# Shaping a nanobody against a zinc ribbon protein

The target is a zinc ribbon domain-containing protein from Actinomycetes.

Target sequence: MAERGRSYRYVGPIELKAAVRPGDGGRRIGSAADFDGWITEQSAAELAEPFTFVVGMGGVLRLAPRRSEHVACAGGDMVRSAGEISFMREADRWTVSEVSNQSTGYCPDVTSRAEVARALDAAELQRPSGFTHEVVFRRCPDCQERNIVREDDFVCVFCGSDLPAAWNVDPTT

Starting nanobody, numbered sequentially rather than by an antibody scheme: QLQLVESGGGLVQAGGSMRLSCAASRNIIDFMMGWHRQAPGKQRELVAKIEGGSTEYADSVKGRFTISRDNTKNTVYLQMNSLKVEDTAVYYCAAANRRYLEHYWGQGTQVTVSS

Folding the sequences together gives this model.
Amino acid sequence: MAERGRSYRYVGPIELKAAVRPGDGGRRIGSAADFDGWITEQSAAELAEPFTFVVGMGGVLRLAPRRSEHVACAGGDMVRSAGEISFMREADRWTVSEVSNQSTGYCPDVTSRAEVARALDAAELQRPSGFTHEVVFRRCPDCQERNIVREDDFVCVFCGSDLPAAWNVDPTT
Amino acid sequence: QLQLVESGGGLVQAGGSMRLSCAASRNIIDFMMGWHRQAPGKQRELVAKIEGGSTEYADSVKGRFTISRDNTKNTVYLQMNSLKVEDTAVYYCAAANRRYLEHYWGQGTQVTVSS
């Protein structure tokens, strides 16, 4: 059995977390039945766009409309992963066509792909082996600014200092 | 998104001057704009940055290089004076928004300083 991975705190603009209200959380998708119920509620226009997702601390997928804040999708809580996800219909089944860890509010590491895979398997979705688009997040230890590493260039865009080889966005976790 | 295109690079003799330009595809007022450089076999380094009215420079170029911007033209400049062979590198323009974690880079322009 794979071990549980790192948890991620919200690290985005604080007012976005403060705006989360009871009932704002994304739709919980813990089974194929949950997914089947949710997908039939989505319009063709919605399905043409990526959805916002998180994997909650219980390992359960939550889905929200495109451009929803990840922190709202998470109900203000910590997450095991977060990003964007797209679905396509192949014959009579839904599959994951694209999935990323692109969440600047949580900055999840690429290693969080294992938590996403488990959550998608619980929904019985065909899926890629990992993220179809990976985002490498780092915090600059000198200026404390968050960075996205581009093309293996581990240099802070703001101050030019070296970025660490390992994920470090939240220093307390 | 935001596209950045550098221009103005080329060959220059040591002691000479050169001005680089970085044209942005849209408004840059909310971005920290910067110039980085990468010499062969070396790591990319920040040379100069401008955010609002504040500028900062790497120690190796302080007093010789000046970053400026023209928000009406969506353009950032790097004026390089008293050039040294050690300034030889590919120079990259960068735009960064720390709040939304948006980073954009140009494709670079070569600056070669001959002795």

Every structure and outcome here is a computed prediction rather than a measurement.

## Trial 1

The binder's Leu101, in CDR3, rests against target Thr104, Phe137, Arg146, Asn147 and Ile148. Does changing leucine 101 to aspartate make a better binder?

No, it is predicted to be far poorer. Aspartate keeps Thr104 and forms a salt bridge with Arg146, but the other packing disappears, as do the backbone hydrogen bonds from binder Arg98 and Arg99 to Arg146. A charge probably suits this partly nonpolar patch badly.

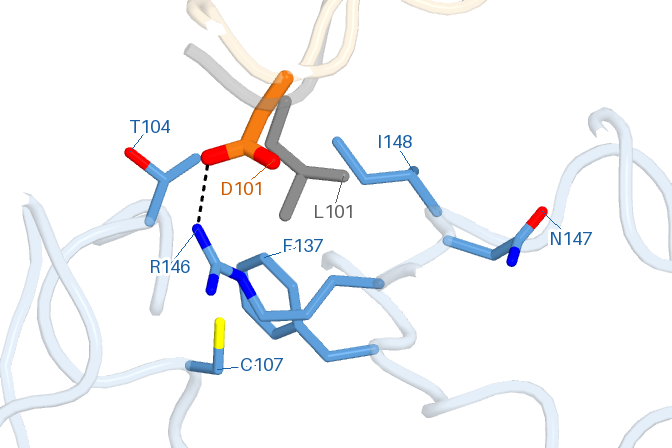
Leucine 101 to aspartate, with the old side chain gray, the new one orange, and target residues including Phe137 and Arg146 blue. Here and below, any dashes link polar atoms that lie close in one sampled model; the text counts only contacts that most of the models share.

## Trial 2

At the same patch, what does changing leucine 101 to serine do to affinity?

It lowers predicted affinity. Serine touches target Thr104 and hydrogen-bonds to Arg146, yet the same backbone bonds vanish. Since a neutral residue also loses, leucine's nonpolar bulk seems to matter.

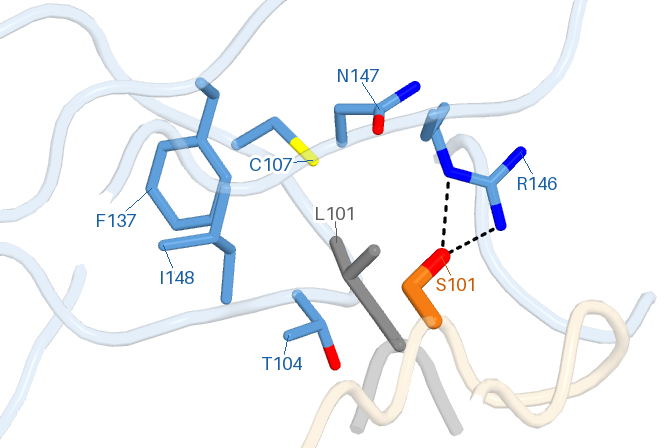
Leucine 101 to serine, near target Thr104, Phe137 and Arg146.

## Trial 3

Binder Met32 touches target Phe158, Ala94 grazes Val157, and Arg99 contacts Pro13, Glu15 and Arg146. True or false: changing methionine 32 to leucine, alanine 94 to lysine and arginine 99 to glutamine weakens binding?

True, predicted binding falls sharply. No reliable arrangement of the complex emerges, so contacts cannot tell us which substitution is responsible.

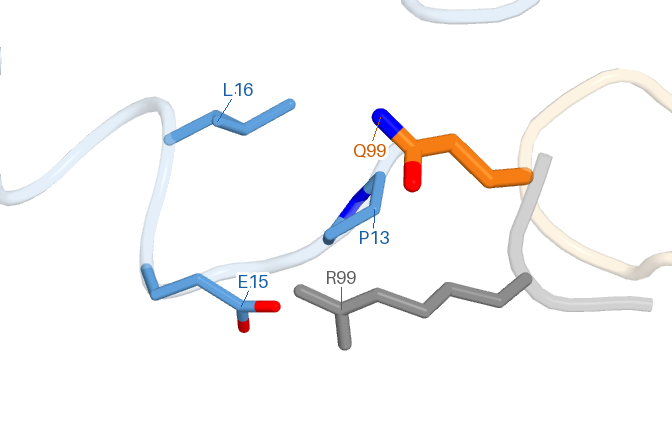
Arginine 99 to glutamine, near target Pro13, Glu15 and Leu16.

## Trial 4

Binder Arg98 forms a salt bridge with target Glu145, lies against Phe158 and bonds through its backbone to Arg146. Binder His103 touches Asn147, Val157 and Phe158, while Glu51 has no lasting contact. Does changing glutamate 51 to aspartate, arginine 98 to proline and histidine 103 to alanine improve the binder?

No, the prediction is much worse. Pro98 retains only Phe158, while Ala103 touches Val157 and makes a backbone bond to target Arg150. Proline lacks both a charge and a backbone NH, which may explain part of the loss.

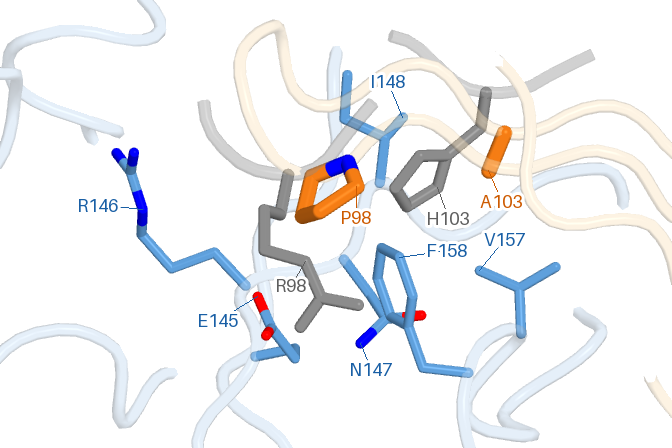
Arginine 98 to proline and histidine 103 to alanine, near target Glu145, Val157 and Phe158.

## Trial 5

Binder Arg99 leans on target Pro13, forms a salt bridge with Glu15 and bonds through its backbone to Arg146. What does changing arginine 99 to histidine do to affinity?

It raises predicted affinity, and this design replaces the start as the running best. Histidine keeps the Pro13 and Arg146 contacts and hydrogen-bonds to Glu15. Its compact ring may fit more comfortably, though the contacts alone do not explain the gain.

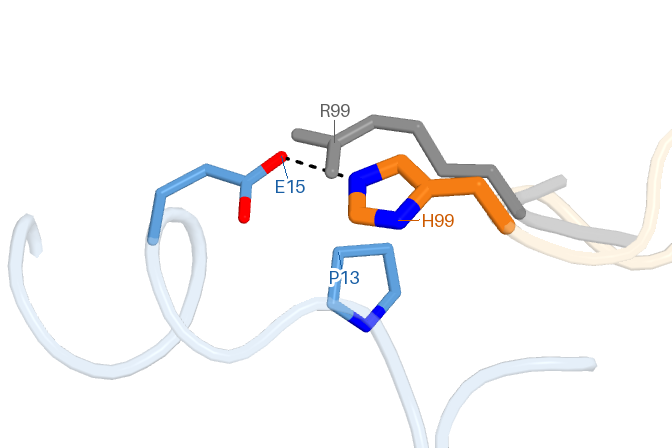
Arginine 99 to histidine, beside target Pro13 and Glu15.

## Trial 6

Binder Met32 now touches target Val157 and Phe158, His103 touches Asn147 and Val157, and Asp30 has no stable partner. True or false: changing aspartate 30 to glycine, methionine 32 to leucine and histidine 103 to alanine weakens binding?

True, and the predicted loss is large. Leu32 only brushes its neighbors, and Ala103 keeps Val157 but trades Asn147 for a backbone bond to target Arg150. Binder His99 also loses its backbone bond. Thinner packing is a plausible cause.

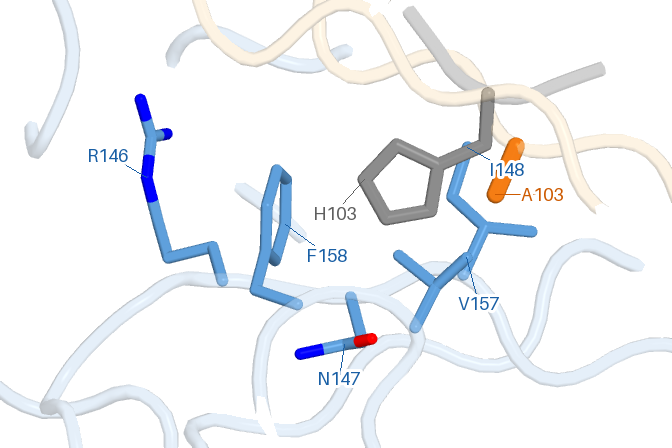
Histidine 103 to alanine, near target Asn147 and Val157.

## Trial 7

Binder Ala94 skims target Val157, while Arg98 and His99 engage target Glu145 and Glu15. Does changing alanine 94 to phenylalanine, arginine 98 to leucine and histidine 99 to leucine beat the running best?

No, it is predicted to bind far worse, and its placement is uncertain. Removing the polar partners of both glutamates could be responsible, as could crowding at position 94.

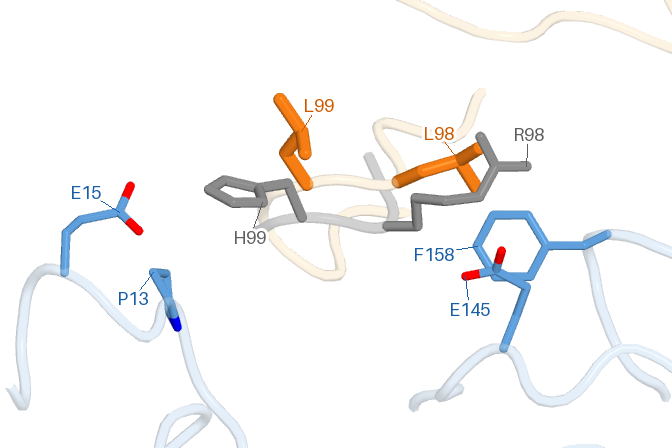
Arginine 98 to leucine and histidine 99 to leucine, near target Glu15 and Glu145.

## Trial 8

Binder Lys49 hydrogen-bonds to the backbone of target Phe158, Arg98 pairs with Glu145, and Leu101 covers the Phe137 patch. How does changing lysine 49 to threonine, arginine 98 to tryptophan and leucine 101 to isoleucine affect affinity?

Predicted affinity drops steeply. With no dependable structure to inspect, we cannot divide the blame among these substitutions.

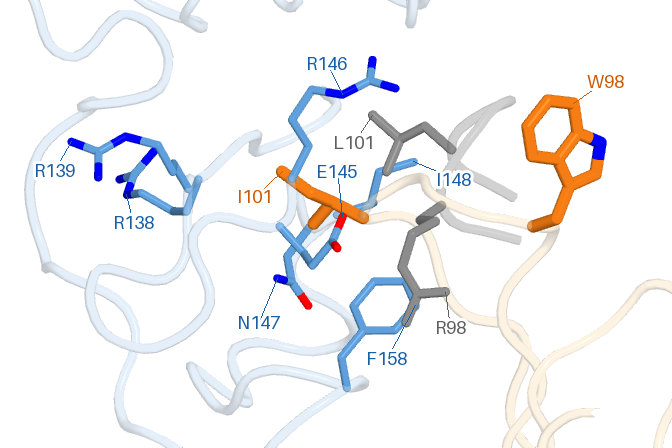
Arginine 98 to tryptophan and leucine 101 to isoleucine, overlaid on the earlier pose near target Glu145, Arg146 and Ile148.

## Trial 9

Binder Ala94 hardly reaches target Val157, while Ala96 sits against Val157 and Phe158. True or false: changing alanine 94 to isoleucine and alanine 96 to valine weakens binding?

False, it is predicted to bind better, and both substitutions join the running best. Ile94 packs against Val157 and Val96 against Phe158. Binder Lys49 and His103 gain packing on target Phe158 and Ile148, respectively, and Tyr100 gains a backbone bond to Thr104. Together, the larger side chains probably fill spare space.

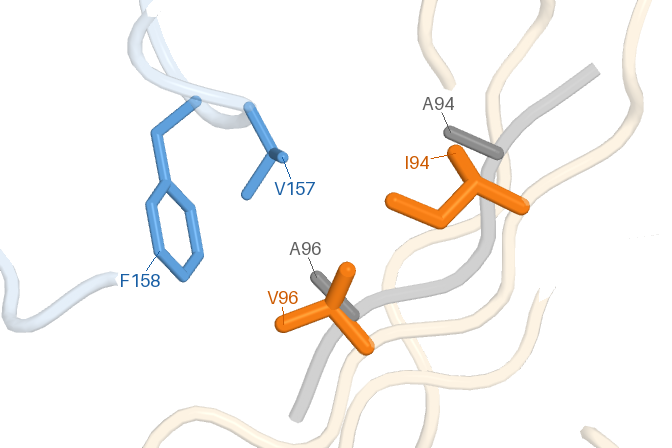
Alanine 94 to isoleucine and alanine 96 to valine, beside target Val157 and Phe158.

## Trial 10

Binder Lys49 and Arg98 both touch target Phe158, with Arg98 also paired to Glu145. Does changing lysine 49 to tyrosine and arginine 98 to methionine give a better binder?

No, it gives a much poorer one in prediction, with no trustworthy pose. Losing two positive charges beside a target surface bearing acidic residues may contribute.

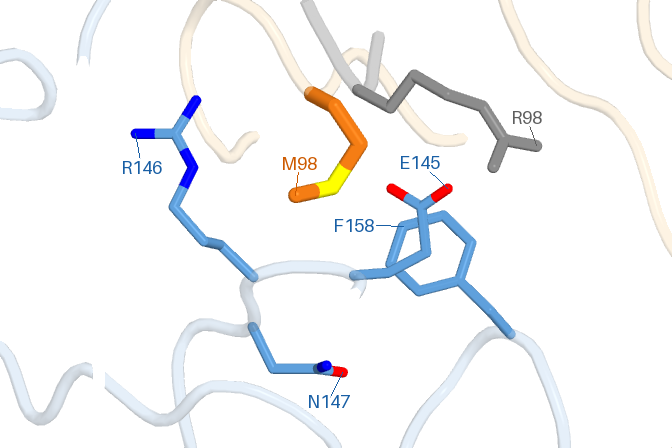
Arginine 98 to methionine, near target Glu145 and Phe158.

## Trial 11

Binder Val96 rests on target Phe158. What happens to affinity on changing valine 96 to tyrosine?

Computed affinity falls a long way. Tyrosine touches target Val157 and Phe158 and hydrogen-bonds to the Arg146 backbone, but binder Gln43, Arg44 and Lys49 all lose packing. The large ring probably makes its contacts at the expense of the wider fit.

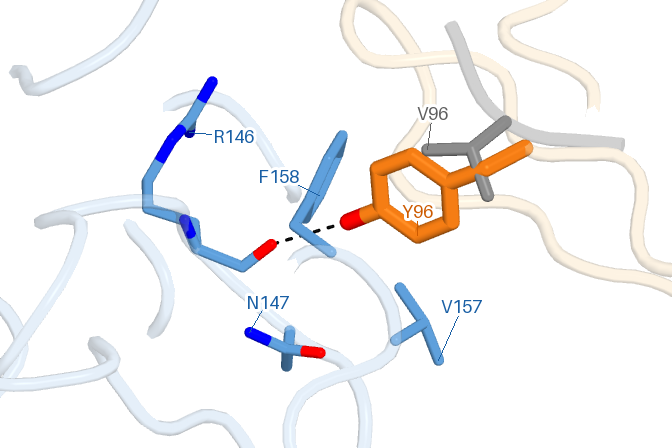
Valine 96 to tyrosine, near target Arg146, Val157 and Phe158.

## Trial 12

Binder Lys49 bonds to the backbone of target Phe158, and His103 lies against Asn147, Ile148 and Val157. True or false: changing lysine 49 to leucine and histidine 103 to tryptophan weakens binding?

True, modelled binding is far weaker. Trp103 adds contact with Phe158, but Leu49 touches that residue without the hydrogen bond, and binder Arg98 loses its backbone bond. Extra nonpolar surface apparently does not compensate.

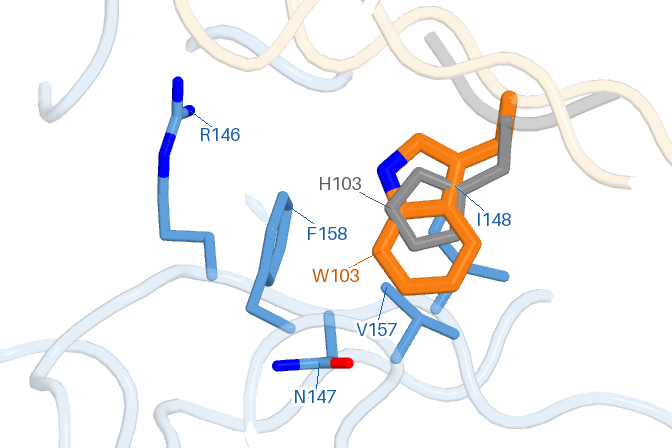
Histidine 103 to tryptophan, near target Asn147, Ile148 and Phe158.

## Trial 13

Binder His99 bonds to target Glu15 and Arg146, Tyr100 contacts Pro13 and Thr104, and His103 touches Asn147, Ile148 and Val157. Does changing histidine 99 to asparagine, tyrosine 100 to tryptophan and histidine 103 to leucine improve on the running best?

No, it is predicted to be poorer. Asn99 merely grazes target Pro13 and Arg146, Trp100 meets Pro13 and Leu16, and Leu103 keeps only Val157. The loop's lost hydrogen bonds may matter, though no substitution is isolated.

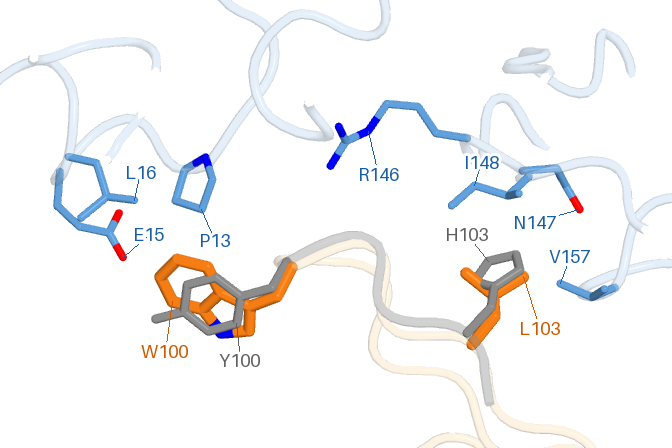
Tyrosine 100 to tryptophan and histidine 103 to leucine, near target Pro13, Leu16 and Val157.

## Trial 14

Binder Arg98 pairs with target Glu145, and Leu101 occupies the Phe137 patch. What does changing arginine 98 to phenylalanine and leucine 101 to alanine do to affinity?

It greatly lowers predicted affinity. The binder shifts, putting Phe98 on leucine's former patch and Ala101 against target Gln102, while binder His99 loses its contacts. The vacated patch seems to attract another hydrophobic group, pulling the loop out of register.

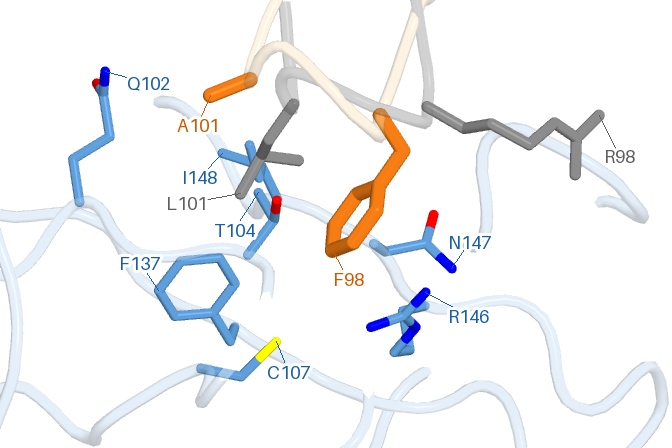
Arginine 98 to phenylalanine and leucine 101 to alanine, with the old binder overlaid on the new pose near target Gln102 and Phe137.

## Trial 15

Binder Phe31 has no persistent contact, Val96 touches target Phe158, and His103 meets Asn147, Ile148 and Val157. True or false: changing phenylalanine 31 to tyrosine, valine 96 to alanine and histidine 103 to leucine weakens binding?

False, predicted binding improves, and all three enter the running best. Tyr31 stays unengaged, Ala96 keeps Phe158, and Leu103 adds Phe158 to histidine's contacts. Leucine reaches more of the target than in trial 13, perhaps because alanine leaves room, but the credit belongs to the combination.

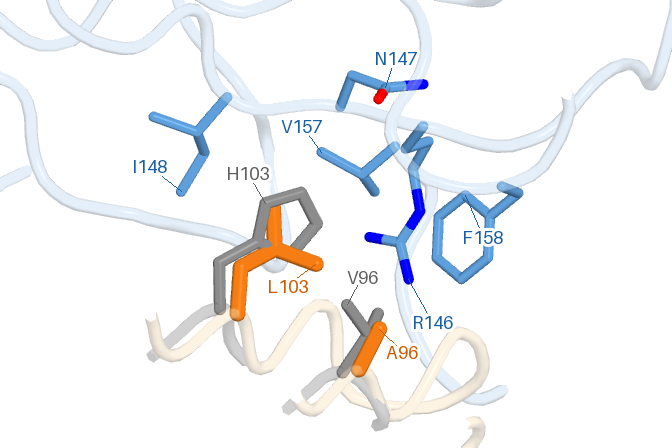
Valine 96 to alanine and histidine 103 to leucine, near target Ile148, Val157 and Phe158.

## Trial 16

Binder Leu103 touches target Asn147, Ile148, Val157 and Phe158, while Glu56 makes no regular contact. Does changing glutamate 56 to aspartate and leucine 103 to glutamine make a better binder?

No, the two are predicted to be about level, so the running best stays. Gln103 packs against Ile148 and Val157 and hydrogen-bonds to the Ile148 backbone, which may offset the reduced packing.

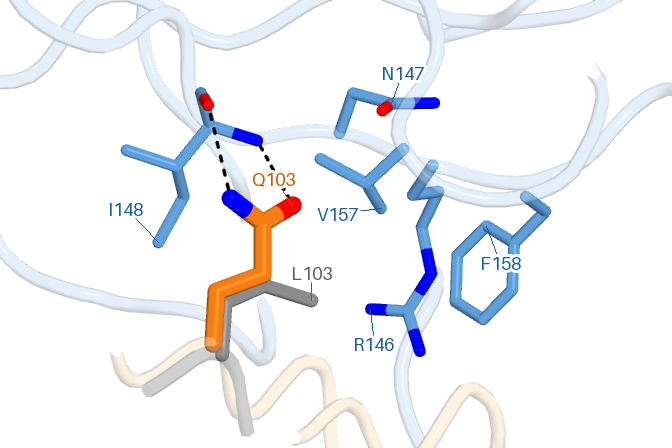
Leucine 103 to glutamine, near target Ile148 and Val157.

## Trial 17

Binder Arg98 engages target Glu145, Tyr100 rests on Pro13, and Leu101 covers the Phe137 patch. How does affinity respond to changing arginine 98 to phenylalanine, tyrosine 100 to proline and leucine 101 to isoleucine?

Predicted affinity plunges, and the binder cannot be placed reliably. A lost salt bridge and a loop constrained by proline are possible causes.

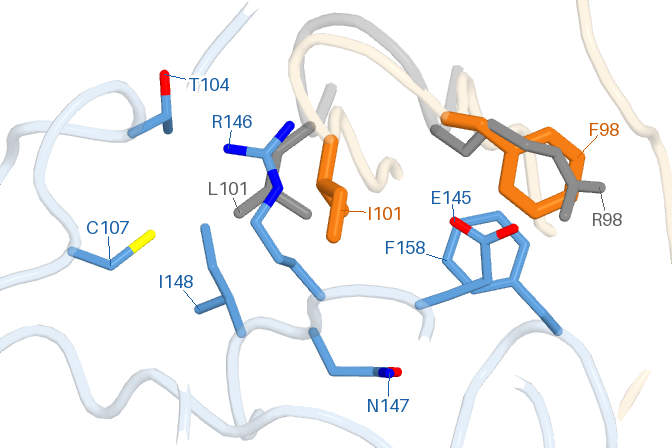
Arginine 98 to phenylalanine and leucine 101 to isoleucine, overlaid on the earlier pose near target Thr104, Glu145 and Phe158.

## Trial 18

Binder Ile94 touches target Val157, His99 bonds to Glu15 and Arg146, and Leu101 sits on the Phe137 patch. True or false: changing isoleucine 94 to alanine, histidine 99 to arginine and leucine 101 to isoleucine weakens binding?

True, by a wide predicted margin. Ala94 scarcely reaches Val157, Arg99 pairs with Glu15 but lacks the backbone bond to Arg146, and Ile101 misses target Phe137 and Asn147. Reversing earlier substitutions and altering the branching at 101 may both contribute.

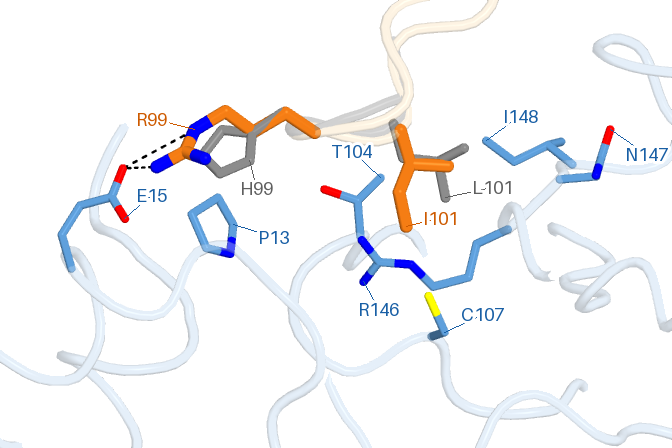
Histidine 99 to arginine and leucine 101 to isoleucine, near target Glu15, Thr104 and Arg146.

## What this target wants

The overall best comes from trial 15 and is predicted to bind far better than the start. It carries phenylalanine 31 to tyrosine, alanine 94 to isoleucine, arginine 99 to histidine and histidine 103 to leucine.

Final sequence: QLQLVESGGGLVQAGGSMRLSCAASRNIIDYMMGWHRQAPGKQRELVAKIEGGSTEYADSVKGRFTISRDNTKNTVYLQMNSLKVEDTAVYYCIAANRHYLELYWGQGTQVTVSS

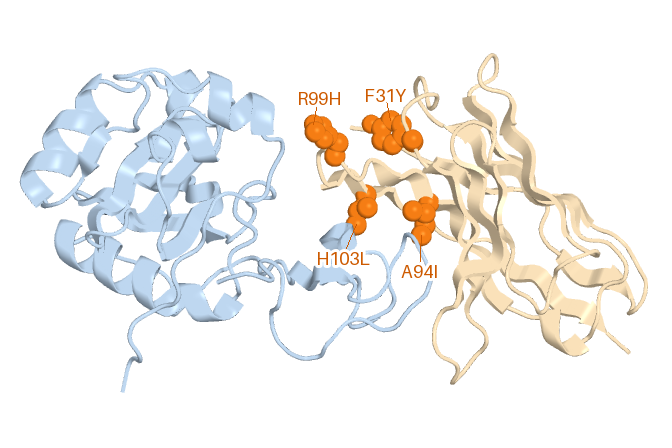
The final complex, with the target pale blue, the binder pale orange and side chains that differ from the start as orange spheres.

The predictions favor closely fitted nonpolar side chains in CDR3: leucine at 101 against target Phe137 and Ile148, and isoleucine at 94 with alanine or valine at 96 against target Val157 and Phe158. Beside Ala96, position 103 accepts leucine or glutamine.

They also favor histidine at 99 facing target Glu15 and arginine at 98 facing Glu145, both with backbone bonds to Arg146, along with lysine at 49 bonded to the Phe158 backbone. Every replacement of Arg98 or Lys49 fares badly, though always alongside other substitutions. Binder Met32 and the untested framework residues His36, Gln43, Arg44, Leu46 and Trp105 complete the interface along target Arg150 to Asp162.

The predictions argue against small polar or acidic residues at 101, a bulky ring at 96, and new local contacts that cost the loop its backbone hydrogen bonds.